The target is an XRE family transcriptional regulator from Pseudomonadota: MLKTGSNAPIEDDKSLERALGHQVRTLRRERDLSLADLAAAAGISHGMVSKIENGQISPSLATINALARALNVPITTLFAAFEESRDCSYVRKGTGVVIERRGTKVGHIYELLGAGIRGETVLEPYLITLEEDAEAYTGFRHAGVEFIFMLSGEVRYHHAGQDYHLKPGDALLFDAEALHGPRELIERPMTYLSIIAYPRT

The starting design is an 80-residue minibinder: SSFETFEEYRKRLQRIFLEILEIFIKEIEKAEGGDEFFGMFVSILYKEVKKHVKPGEEVDIDEVEEKVKELFKKYLEKQQ

Predicted starting complex, target first:
Amino acid sequence: MLKTGSNAPIEDDKSLERALGHQVRTLRRERDLSLADLAAAAGISHGMVSKIENGQISPSLATINALARALNVPITTLFAAFEESRDCSYVRKGTGVVIERRGTKVGHIYELLGAGIRGETVLEPYLITLEEDAEAYTGFRHAGVEFIFMLSGEVRYHHAGQDYHLKPGDALLFDAEALHGPRELIERPMTYLSIIAYPRT
Amino acid sequence: SSFETFEEYRKRLQRIFLEILEIFIKEIEKAEGGDEFFGMFVSILYKEVKKHVKPGEEVDIDEVEEKVKELFKKYLEKQQ
């Protein structure tokens, strides 16, 4: 079955309202308050609290102050959780968020293949492309564990003082807190899958 | 140099957004008619800050704040 063309994920204009509503509900439940309890404490209607919690309206500053006061938090706490967690992240080919690092990594293109899954472990899957003008770089270091699966091209890849030759179909799984990265770009352009996993903090 | 993970980027974006929001809460409290549209302005503010705060890139917070001030003034004028 053919899918429609280059559909990028559409950011909903109401995403921040839903994040606010989720935060209000979370804080309310932490305090063992019913919807009616919060409404009474904030001096607003039960229906208004319900609409706010469901992300259906953009409340006034006065309403937000009343909620913050009733929940005994600073107003900015109500805006501390921007993105909703999700059960599934779907990314069509070529529609992932593209990240190009400034500075020492000319020609390194990272396309994020999914994000935002709830849970204690964060997983960041990337499609990495090193173009013809890419430069070697072995200074990567970050929390967690990283899995690499070579898709095309050929690289000698560095990890913690050792080099590993990766051809299509080869894999490397390593502790990402040690220095790592492509040391020798043997055949360009290249692509590989990189999956980073680390605990949510 | 180290790699900014996507979660680290999201936390940095959050921090910058909240810093700028706190400044504008005070301005909205002073502005006639500002409180009626606060929630909508917060959404516009977040979108504007996100345009300037990108993964792996440094940002000049003062420049972002100035651009947001211009949007805030324009937004308040439209409420009249």
């Amino acid at each position: 079955m053919l899918k429609t063309g280059s559909n990028a994920p559409i950011e909903d204009d109401k995403s921040l309202e839903r994040a606010l509503g989720h935060q209000v509900r979370t804080l309310r439940r932490e305090r063992d308050l019913s919807l009616a309890d919060l409404a009474a404490a904030a001096g607003i209607s039960h229906g208004m609290v319900s609409k706010i919690e469901n992300g259906q309206i953009s409340p006034s500053l006065a309403t937000i102050n009343a909620l913050a006061r009733a929940l005994n938090v600073p107003i900015t706490t109500l805006f501390a959780a921007f993105e909703e967690s999700r059960d599934c992240s779907y990314v069509r080919k070529g529609t992932g968020v593209v990240i190009e690092r400034r500075g020492t990594k000319v020609g390194h293109i990272y396309e994020l293949l999914g994000a935002g899954i709830r849970g204690e472990t964060v997983l960041e899957p990337y499609l990495i492309t090193l173009e013809e003008d890419a430069e070697a770089y072995t200074g990567f270091r970050h929390a967690g564990v990283e899995f690499i699966f070579m898709l095309s091209g050929e690289v000698r890849y560095h990890h913690a003082g050792q080099d590993y030759h990766l051809k299509p179909g080869d894999a490397l799984l390593f502790d990402a807190e040690a220095l790592h990265g492509p040391r020798e770009l043997i055949e360009r352009p290249m692509t590989y899958l990189s999956i980073i996993a680390y605990p949510r903090t | 140099s180290s790699f900014e993970t996507f979660e680290e980027y999201r936390k940095r974006l959050q921090r910058i957004f909240l810093e700028i929001l706190e400044i504008f809460i005070k301005e909205i409290e002073k502005a006639e008619g500002g409180d009626e549209f606060f929630g909508m302005f917060v959404s516009i503010l977040y979108k504007e800050v996100k345009k300037h705060v990108k993964p792996g890139e440094e940002v000049d917070i003062d420049e972002v704040e100035e651009k947001v001030k211009e949007l805030f003034k324009k937004y308040l004028e439209k409420q009249q």

The site has two parts. The binder's first two helices cover a hydrophobic patch formed by target Leu16, Leu61, Ile64, Phe79 and Phe82, while its N-terminal end reaches the strands carrying target Leu112, Glu124 and Tyr198. All structures and binding effects here are model predictions, and experiments might show otherwise.

The first candidate is Phe3→Glu/Phe6→Tyr. Phe3, in the binder's N-terminal loop, lies against target Arg101, Tyr110, Tyr126, His142 and Ile196; Phe6, in helix 1, meets target Leu112, Ala115 and Glu124. Swap in this pair and the binder is predicted to end up stronger, so it becomes the current lead. The pose shifts, leaving Glu3 only grazing target Glu100, while Tyr6 keeps its predecessor's neighbors but loses a backbone hydrogen bond to Glu124. These contacts don't explain the gain, and neither substitution can be credited alone.

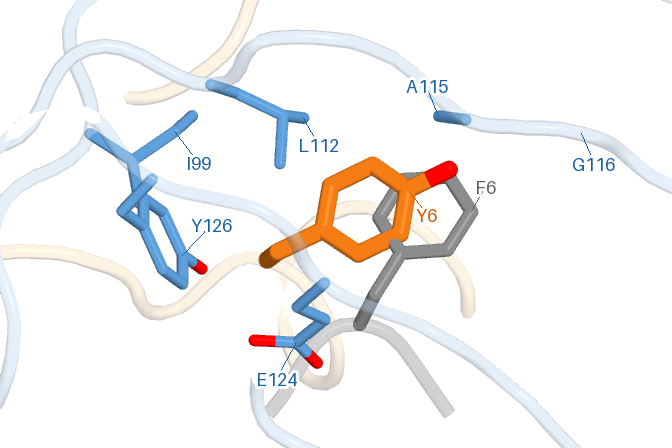
Phe6→Tyr near target Leu112, Ala115 and Glu124, with the old side chain gray, the new one orange and target residues blue. Here and below, any dashes link polar atoms that lie close in one sampled model; the text counts only contacts that most of the models share.

Next comes Gln14→His/Phe17→Arg/Tyr46→Phe. In helix 1, Gln14 hydrogen-bonds to the backbone of target Phe82 and Phe17 leans on that residue; in helix 2, Tyr46 touches target Phe82, Glu83 and Glu84. The trio is a predicted gain for binding and is carried forward. In a shifted pose, His14 bonds to the target's Phe79 backbone and touches Ala80 and Phe82, Arg17 skims Phe82 and Glu84, and Phe46 settles against Leu16 and Phe82. Losing the hydroxyl may suit that greasy spot, though the three effects are entangled.

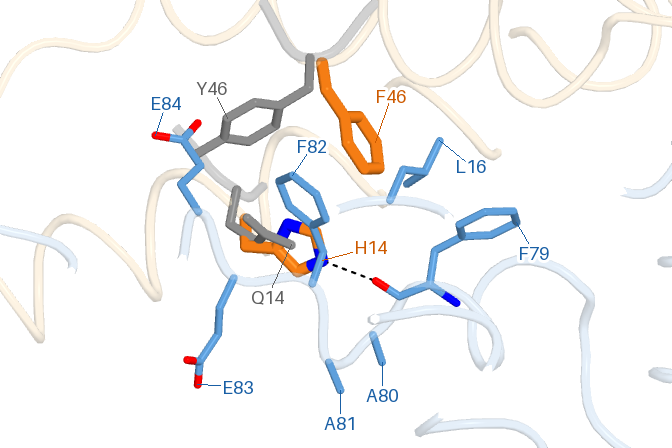
Gln14→His and Tyr46→Phe with target Leu16, Phe79, Ala80 and Phe82.

Leu18→Gln/Phe41→Leu alters a helix 1 leucine resting on target Phe79 and Ala80, and a helix 2 residue with no lasting target contact. The computed effect on binding is strongly negative. Gln18 hardly reaches the target, the pose moves, and binder His14 loses its backbone hydrogen bond. A polar amide probably suits this patch poorly, but shrinking Phe41 could also disturb the binder's own core.

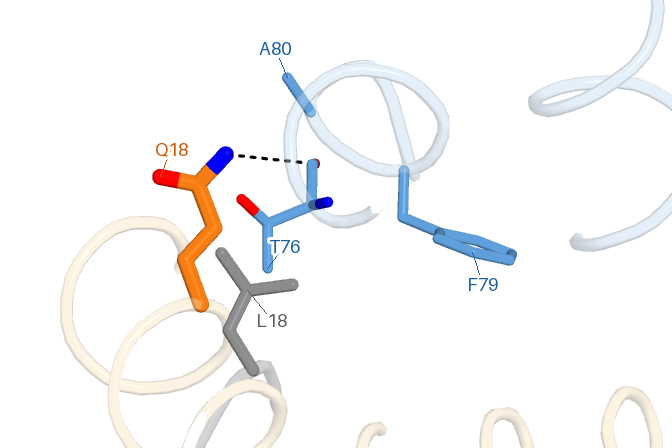
Leu18→Gln beside target Thr76, Phe79 and Ala80.

Phe46→His replaces the ring lying against target Leu16 and Phe82. With it installed, the binder is expected to prove far inferior. The complex cannot be placed with confidence, so there are no new contacts to read. Since both tyrosine and phenylalanine fit here, the smaller, more polar imidazole may simply offer too little hydrophobic surface.

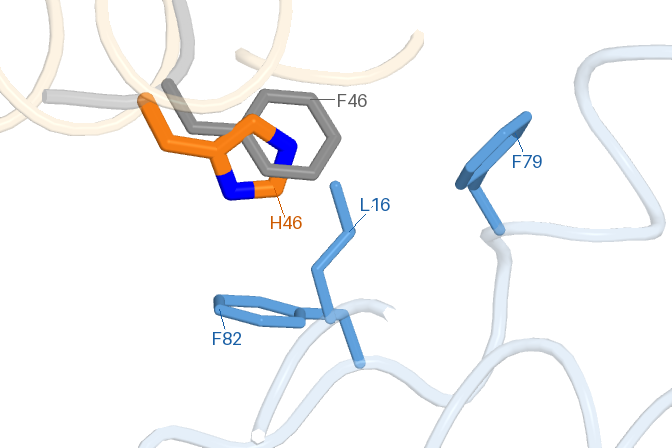
Phe46→His laid onto the earlier design's pose, with target Leu16, Phe79 and Phe82.

Glu65→Arg reverses a charge in helix 3, away from the interface. This candidate is predicted to rank below the current lead as a binder. Arg65 doesn't engage the target either, and the small changes elsewhere offer no clear explanation.

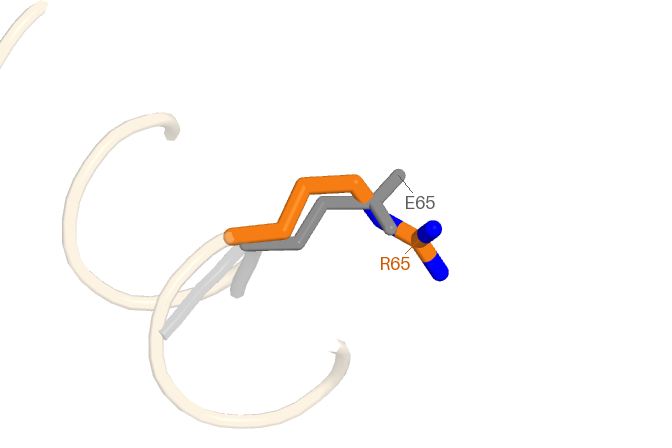
Glu65→Arg, with the old binder laid onto the new pose and no target residue close enough to draw.

Glu32→Gln/Ile44→Phe changes a loop residue and a helix 2 residue, neither in regular contact with the target. The modelled effect on binding is severely detrimental. Neither replacement finds a partner, and binder Glu22 loses touch with target Thr76, which seems too little to account for the drop. The bulkier ring might strain the binder's fold.

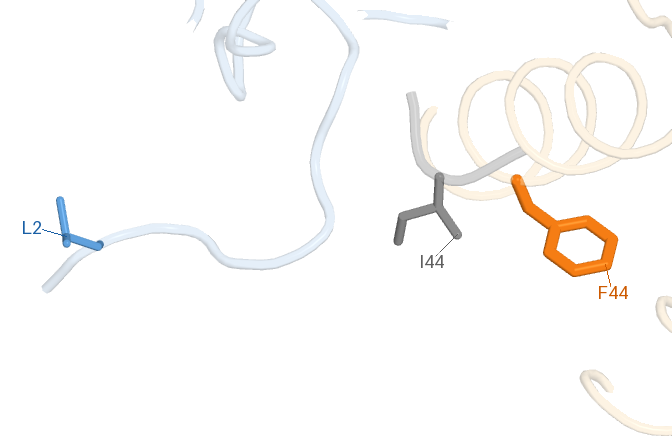
Ile44→Phe with target Leu2.

Asp35→Leu falls in the loop before helix 2. The aspartate pairs backbone to backbone with target Leu61 and also hydrogen-bonds to the backbone of target Ala62. Swap in leucine and the binder comes out much weaker in the prediction. The main-chain pairing survives, but the Ala62 bond goes. A carboxylate is well suited to capping exposed amides at the start of a target helix, and leucine's inability to do so probably matters.

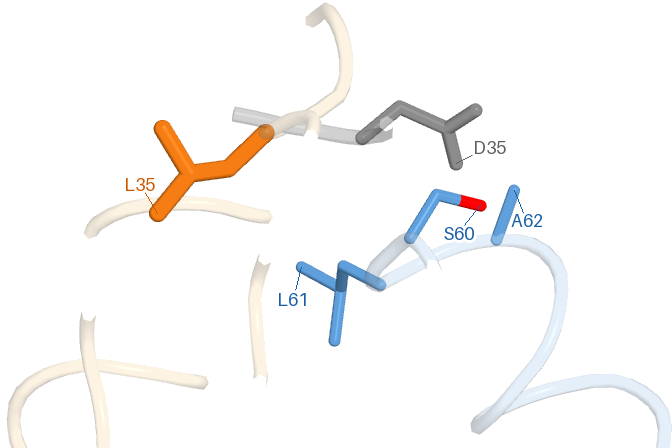
Asp35→Leu at target Ser60, Leu61 and Ala62.

Arg17→Phe restores the starting residue where arginine only brushes target Phe82 and Glu84. It is a large predicted loss for binding. The ring does meet Phe82, but the pose shifts, binder His14 trades its bond to target Phe79 for one to Phe82, and binder Asp35 loses its main-chain pairing. Arginine seems preferable here, perhaps because it complements the nearby acidic loop without displacing the binder.

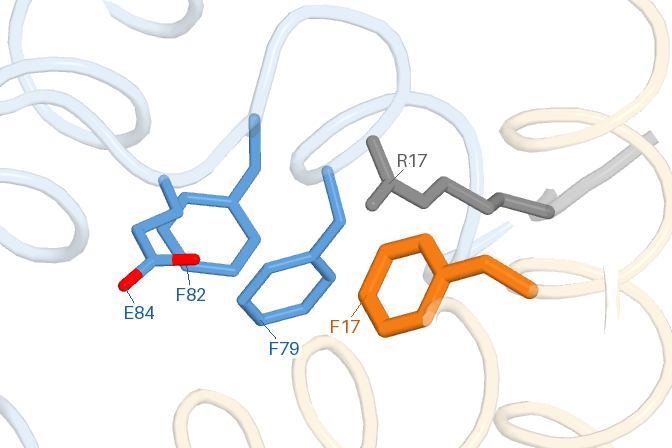
Arg17→Phe near target Phe79, Phe82 and Glu84.

Gly39→Met adds a side chain in helix 2, where glycine scarcely contacts target Leu16 and Ser58. The computed effect on binding is positive, and this candidate becomes the current lead. Met39 reaches target Leu16, Glu17, Leu20, Ser58, Pro59, Ile64 and Phe79, and binder Tyr6 gains a backbone bond to target Glu124. The long, flexible side chain apparently fills a hydrophobic pocket that glycine leaves empty, and it may also steady the helix.

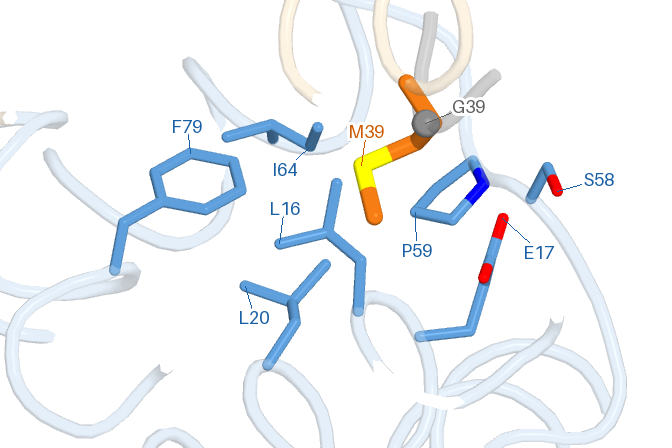
Gly39→Met among target Leu16, Leu20, Pro59, Ile64 and Phe79.

Leu13→Pro affects a helix 1 position that makes no consistent target contact. With proline installed, the binder is expected to be inferior. Pro13 stays off the target too, but the pose shifts and binder Glu7 loses target Tyr198 and Arg200. Binder Arg17 and Lys50 form salt bridges to target Glu84 without making up the difference. Proline lacks the amide hydrogen a helix needs, so distortion is the likely cause.

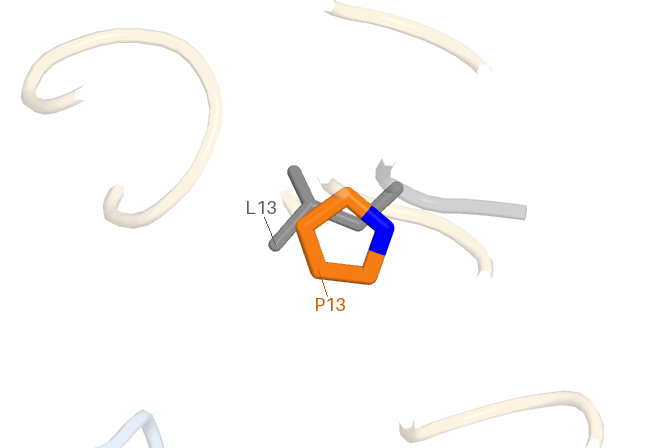
Leu13→Pro, with the old binder laid onto the new pose and no target residue near enough to show.

Tyr6→Phe/Arg17→Phe reverts two helix 1 residues. Tyr6 touches target Leu112, Ala115 and Glu124, with a backbone bond to Glu124, while Arg17 just skirts target Phe82. The candidate is predicted to bind less well than the current lead. Phe6 keeps Leu112 and Ala115 but loses Glu124, and Phe17 makes only glancing contact with target Phe79. Because Arg17→Phe was already unfavorable alone, this says little about the tyrosine's hydroxyl.

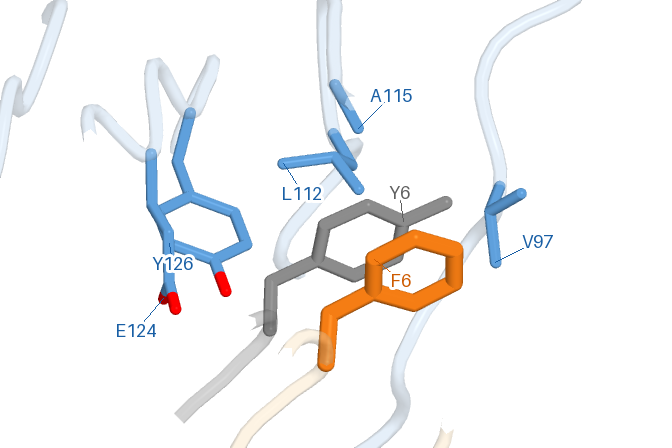
Tyr6→Phe with target Leu112, Ala115, Glu124 and Tyr126.

Leu13→Ile returns to that noncontacting helix 1 position. Its predicted effect on binding is neutral, and the lead keeps leucine. Ile13 makes no lasting contact, and the Glu84 salt bridges reappear without evident benefit. Isoleucine preserves both hydrophobicity and the backbone amide, which fits the idea that proline's problem is structural.

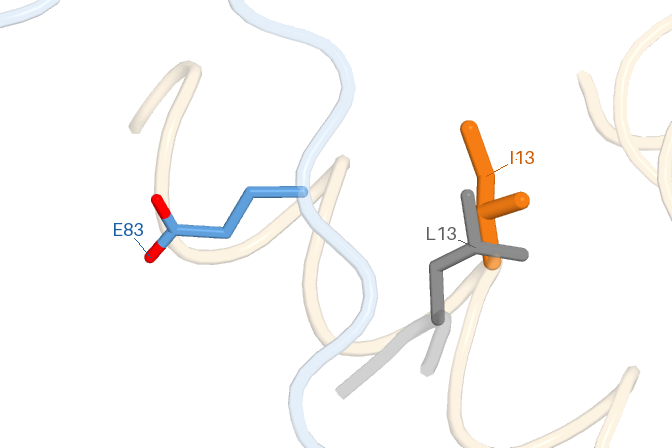
Leu13→Ile with target Glu83.

Lys47→Arg exchanges basic residues in helix 2. The lysine pairs with target Asp13 in the starting design but has no regular partner in the current lead. Swap in arginine and the binder is modelled to bind much as before, so lysine stays. Arg47 finds no partner either, and an unchanged charge off the interface plausibly matters little.

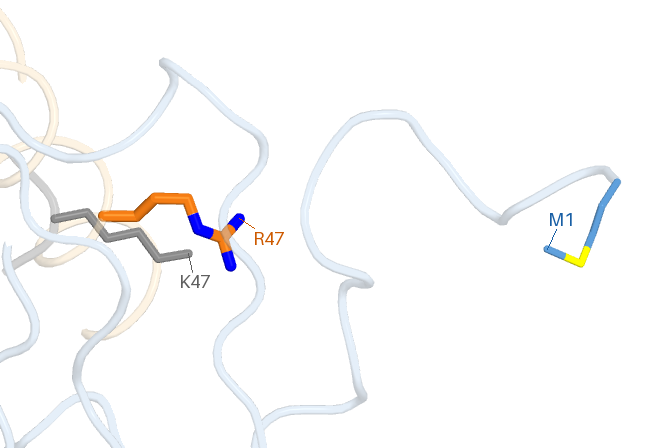
Lys47→Arg with target Met1.

Met39→Val shortens the side chain occupying the pocket lined by target Leu16, Leu20, Ile64 and Phe79. This is a predicted loss for binding. Val39 still touches target Leu16, Glu17, Ser58 and Pro59, but falls short of Leu20, Ile64 and Phe79. Taken with glycine, this suggests that the pocket rewards reach as well as hydrophobicity.

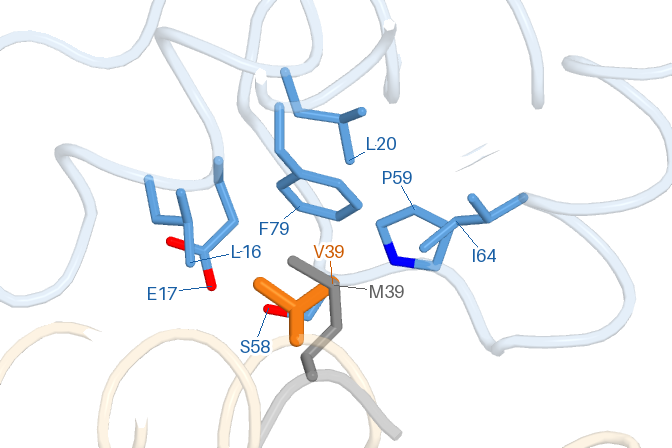
Met39→Val among target Leu16, Leu20, Pro59, Ile64 and Phe79.

Glu7→Leu/Phe38→Gln touches both parts of the site. Glu7, in helix 1, lies against target Tyr198 and pairs with Arg200; Phe38, in helix 2, covers target Leu61, Ile64 and Phe79. The computed effect on binding is sharply negative. Leu7 keeps Tyr198 but cannot form the salt bridge, and Gln38 hydrogen-bonds to the Leu61 backbone while giving up Ile64 and Phe79. The pose shifts and binder Asp35 loses its hydrogen bonds to Leu61 and Ala62. Either substitution could be responsible.

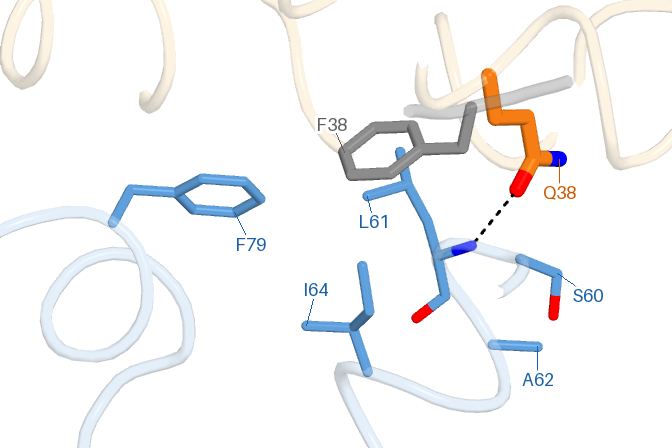
Phe38→Gln beside target Leu61, Ile64 and Phe79.

His14→Leu replaces the helix 1 residue that bonds to the backbone of target Phe79 and touches Ala80 and Phe82. With leucine installed, the binder is expected to prove equivalent, and histidine is retained. Leu14 keeps both nonpolar contacts without the hydrogen bond, while binder Arg10 and Arg17 pair with target Glu83 and Glu84, respectively. The bond appears dispensable, or is offset by those gains.

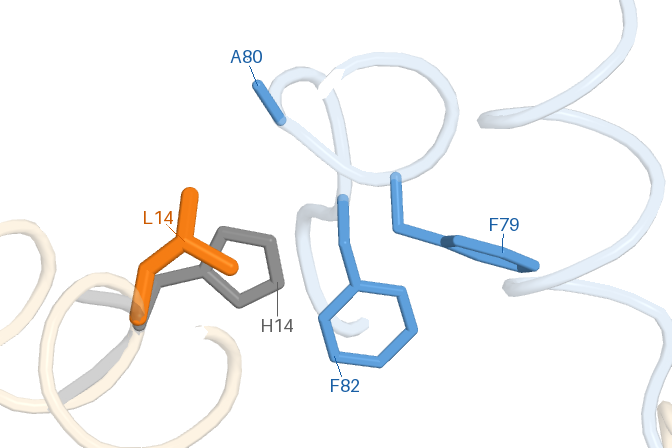
His14→Leu, with the old binder laid onto the new pose, near target Phe79, Ala80 and Phe82.

The best design overall carries Phe3→Glu/Phe6→Tyr/Gln14→His/Phe17→Arg/Gly39→Met/Tyr46→Phe. It has a confidently modelled interface and is predicted to bind far better than the starting design: SSEETYEEYRKRLHRIRLEILEIFIKEIEKAEGGDEFFMMFVSILFKEVKKHVKPGEEVDIDEVEEKVKELFKKYLEKQQ

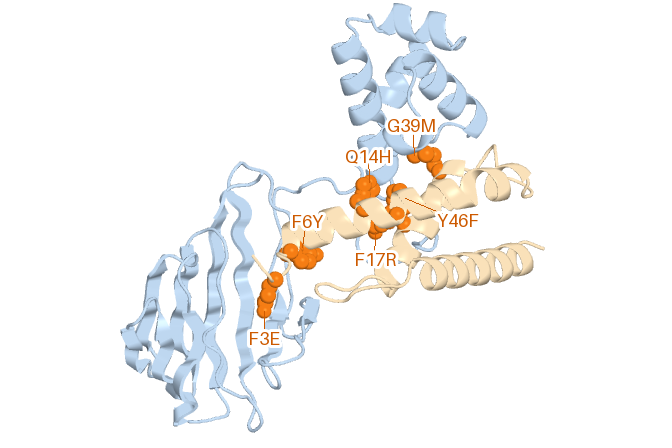
The whole final complex, with the target pale blue, the binder pale orange and side chains that differ from the start as orange spheres.

The predictions favor a binder that covers the hydrophobic patch around target Phe79 closely. That means a long nonpolar side chain such as methionine at binder position 39 and a hydrophobic ring at 46. Leu18 and Phe38 look worth keeping, although each was changed only as part of a pair, and binder Leu21, Ile25 and Val42 complete the surface. Position 14 accepts histidine or leucine.

Around that core, the predictions favor aspartate at binder position 35 for the target's Leu61 and Ala62 backbone, and arginine over phenylalanine at 17. At the other end, the evidence is less direct: Tyr6 sits against target Leu112 and Ala115, Glu7 pairs with target Arg200, and Glu3 ends up pairing with target Arg101 and Lys105. The things to avoid are polar residues on the hydrophobic patch, short side chains at 39, proline within helix 1, and the assumption that a position off the interface is free to change.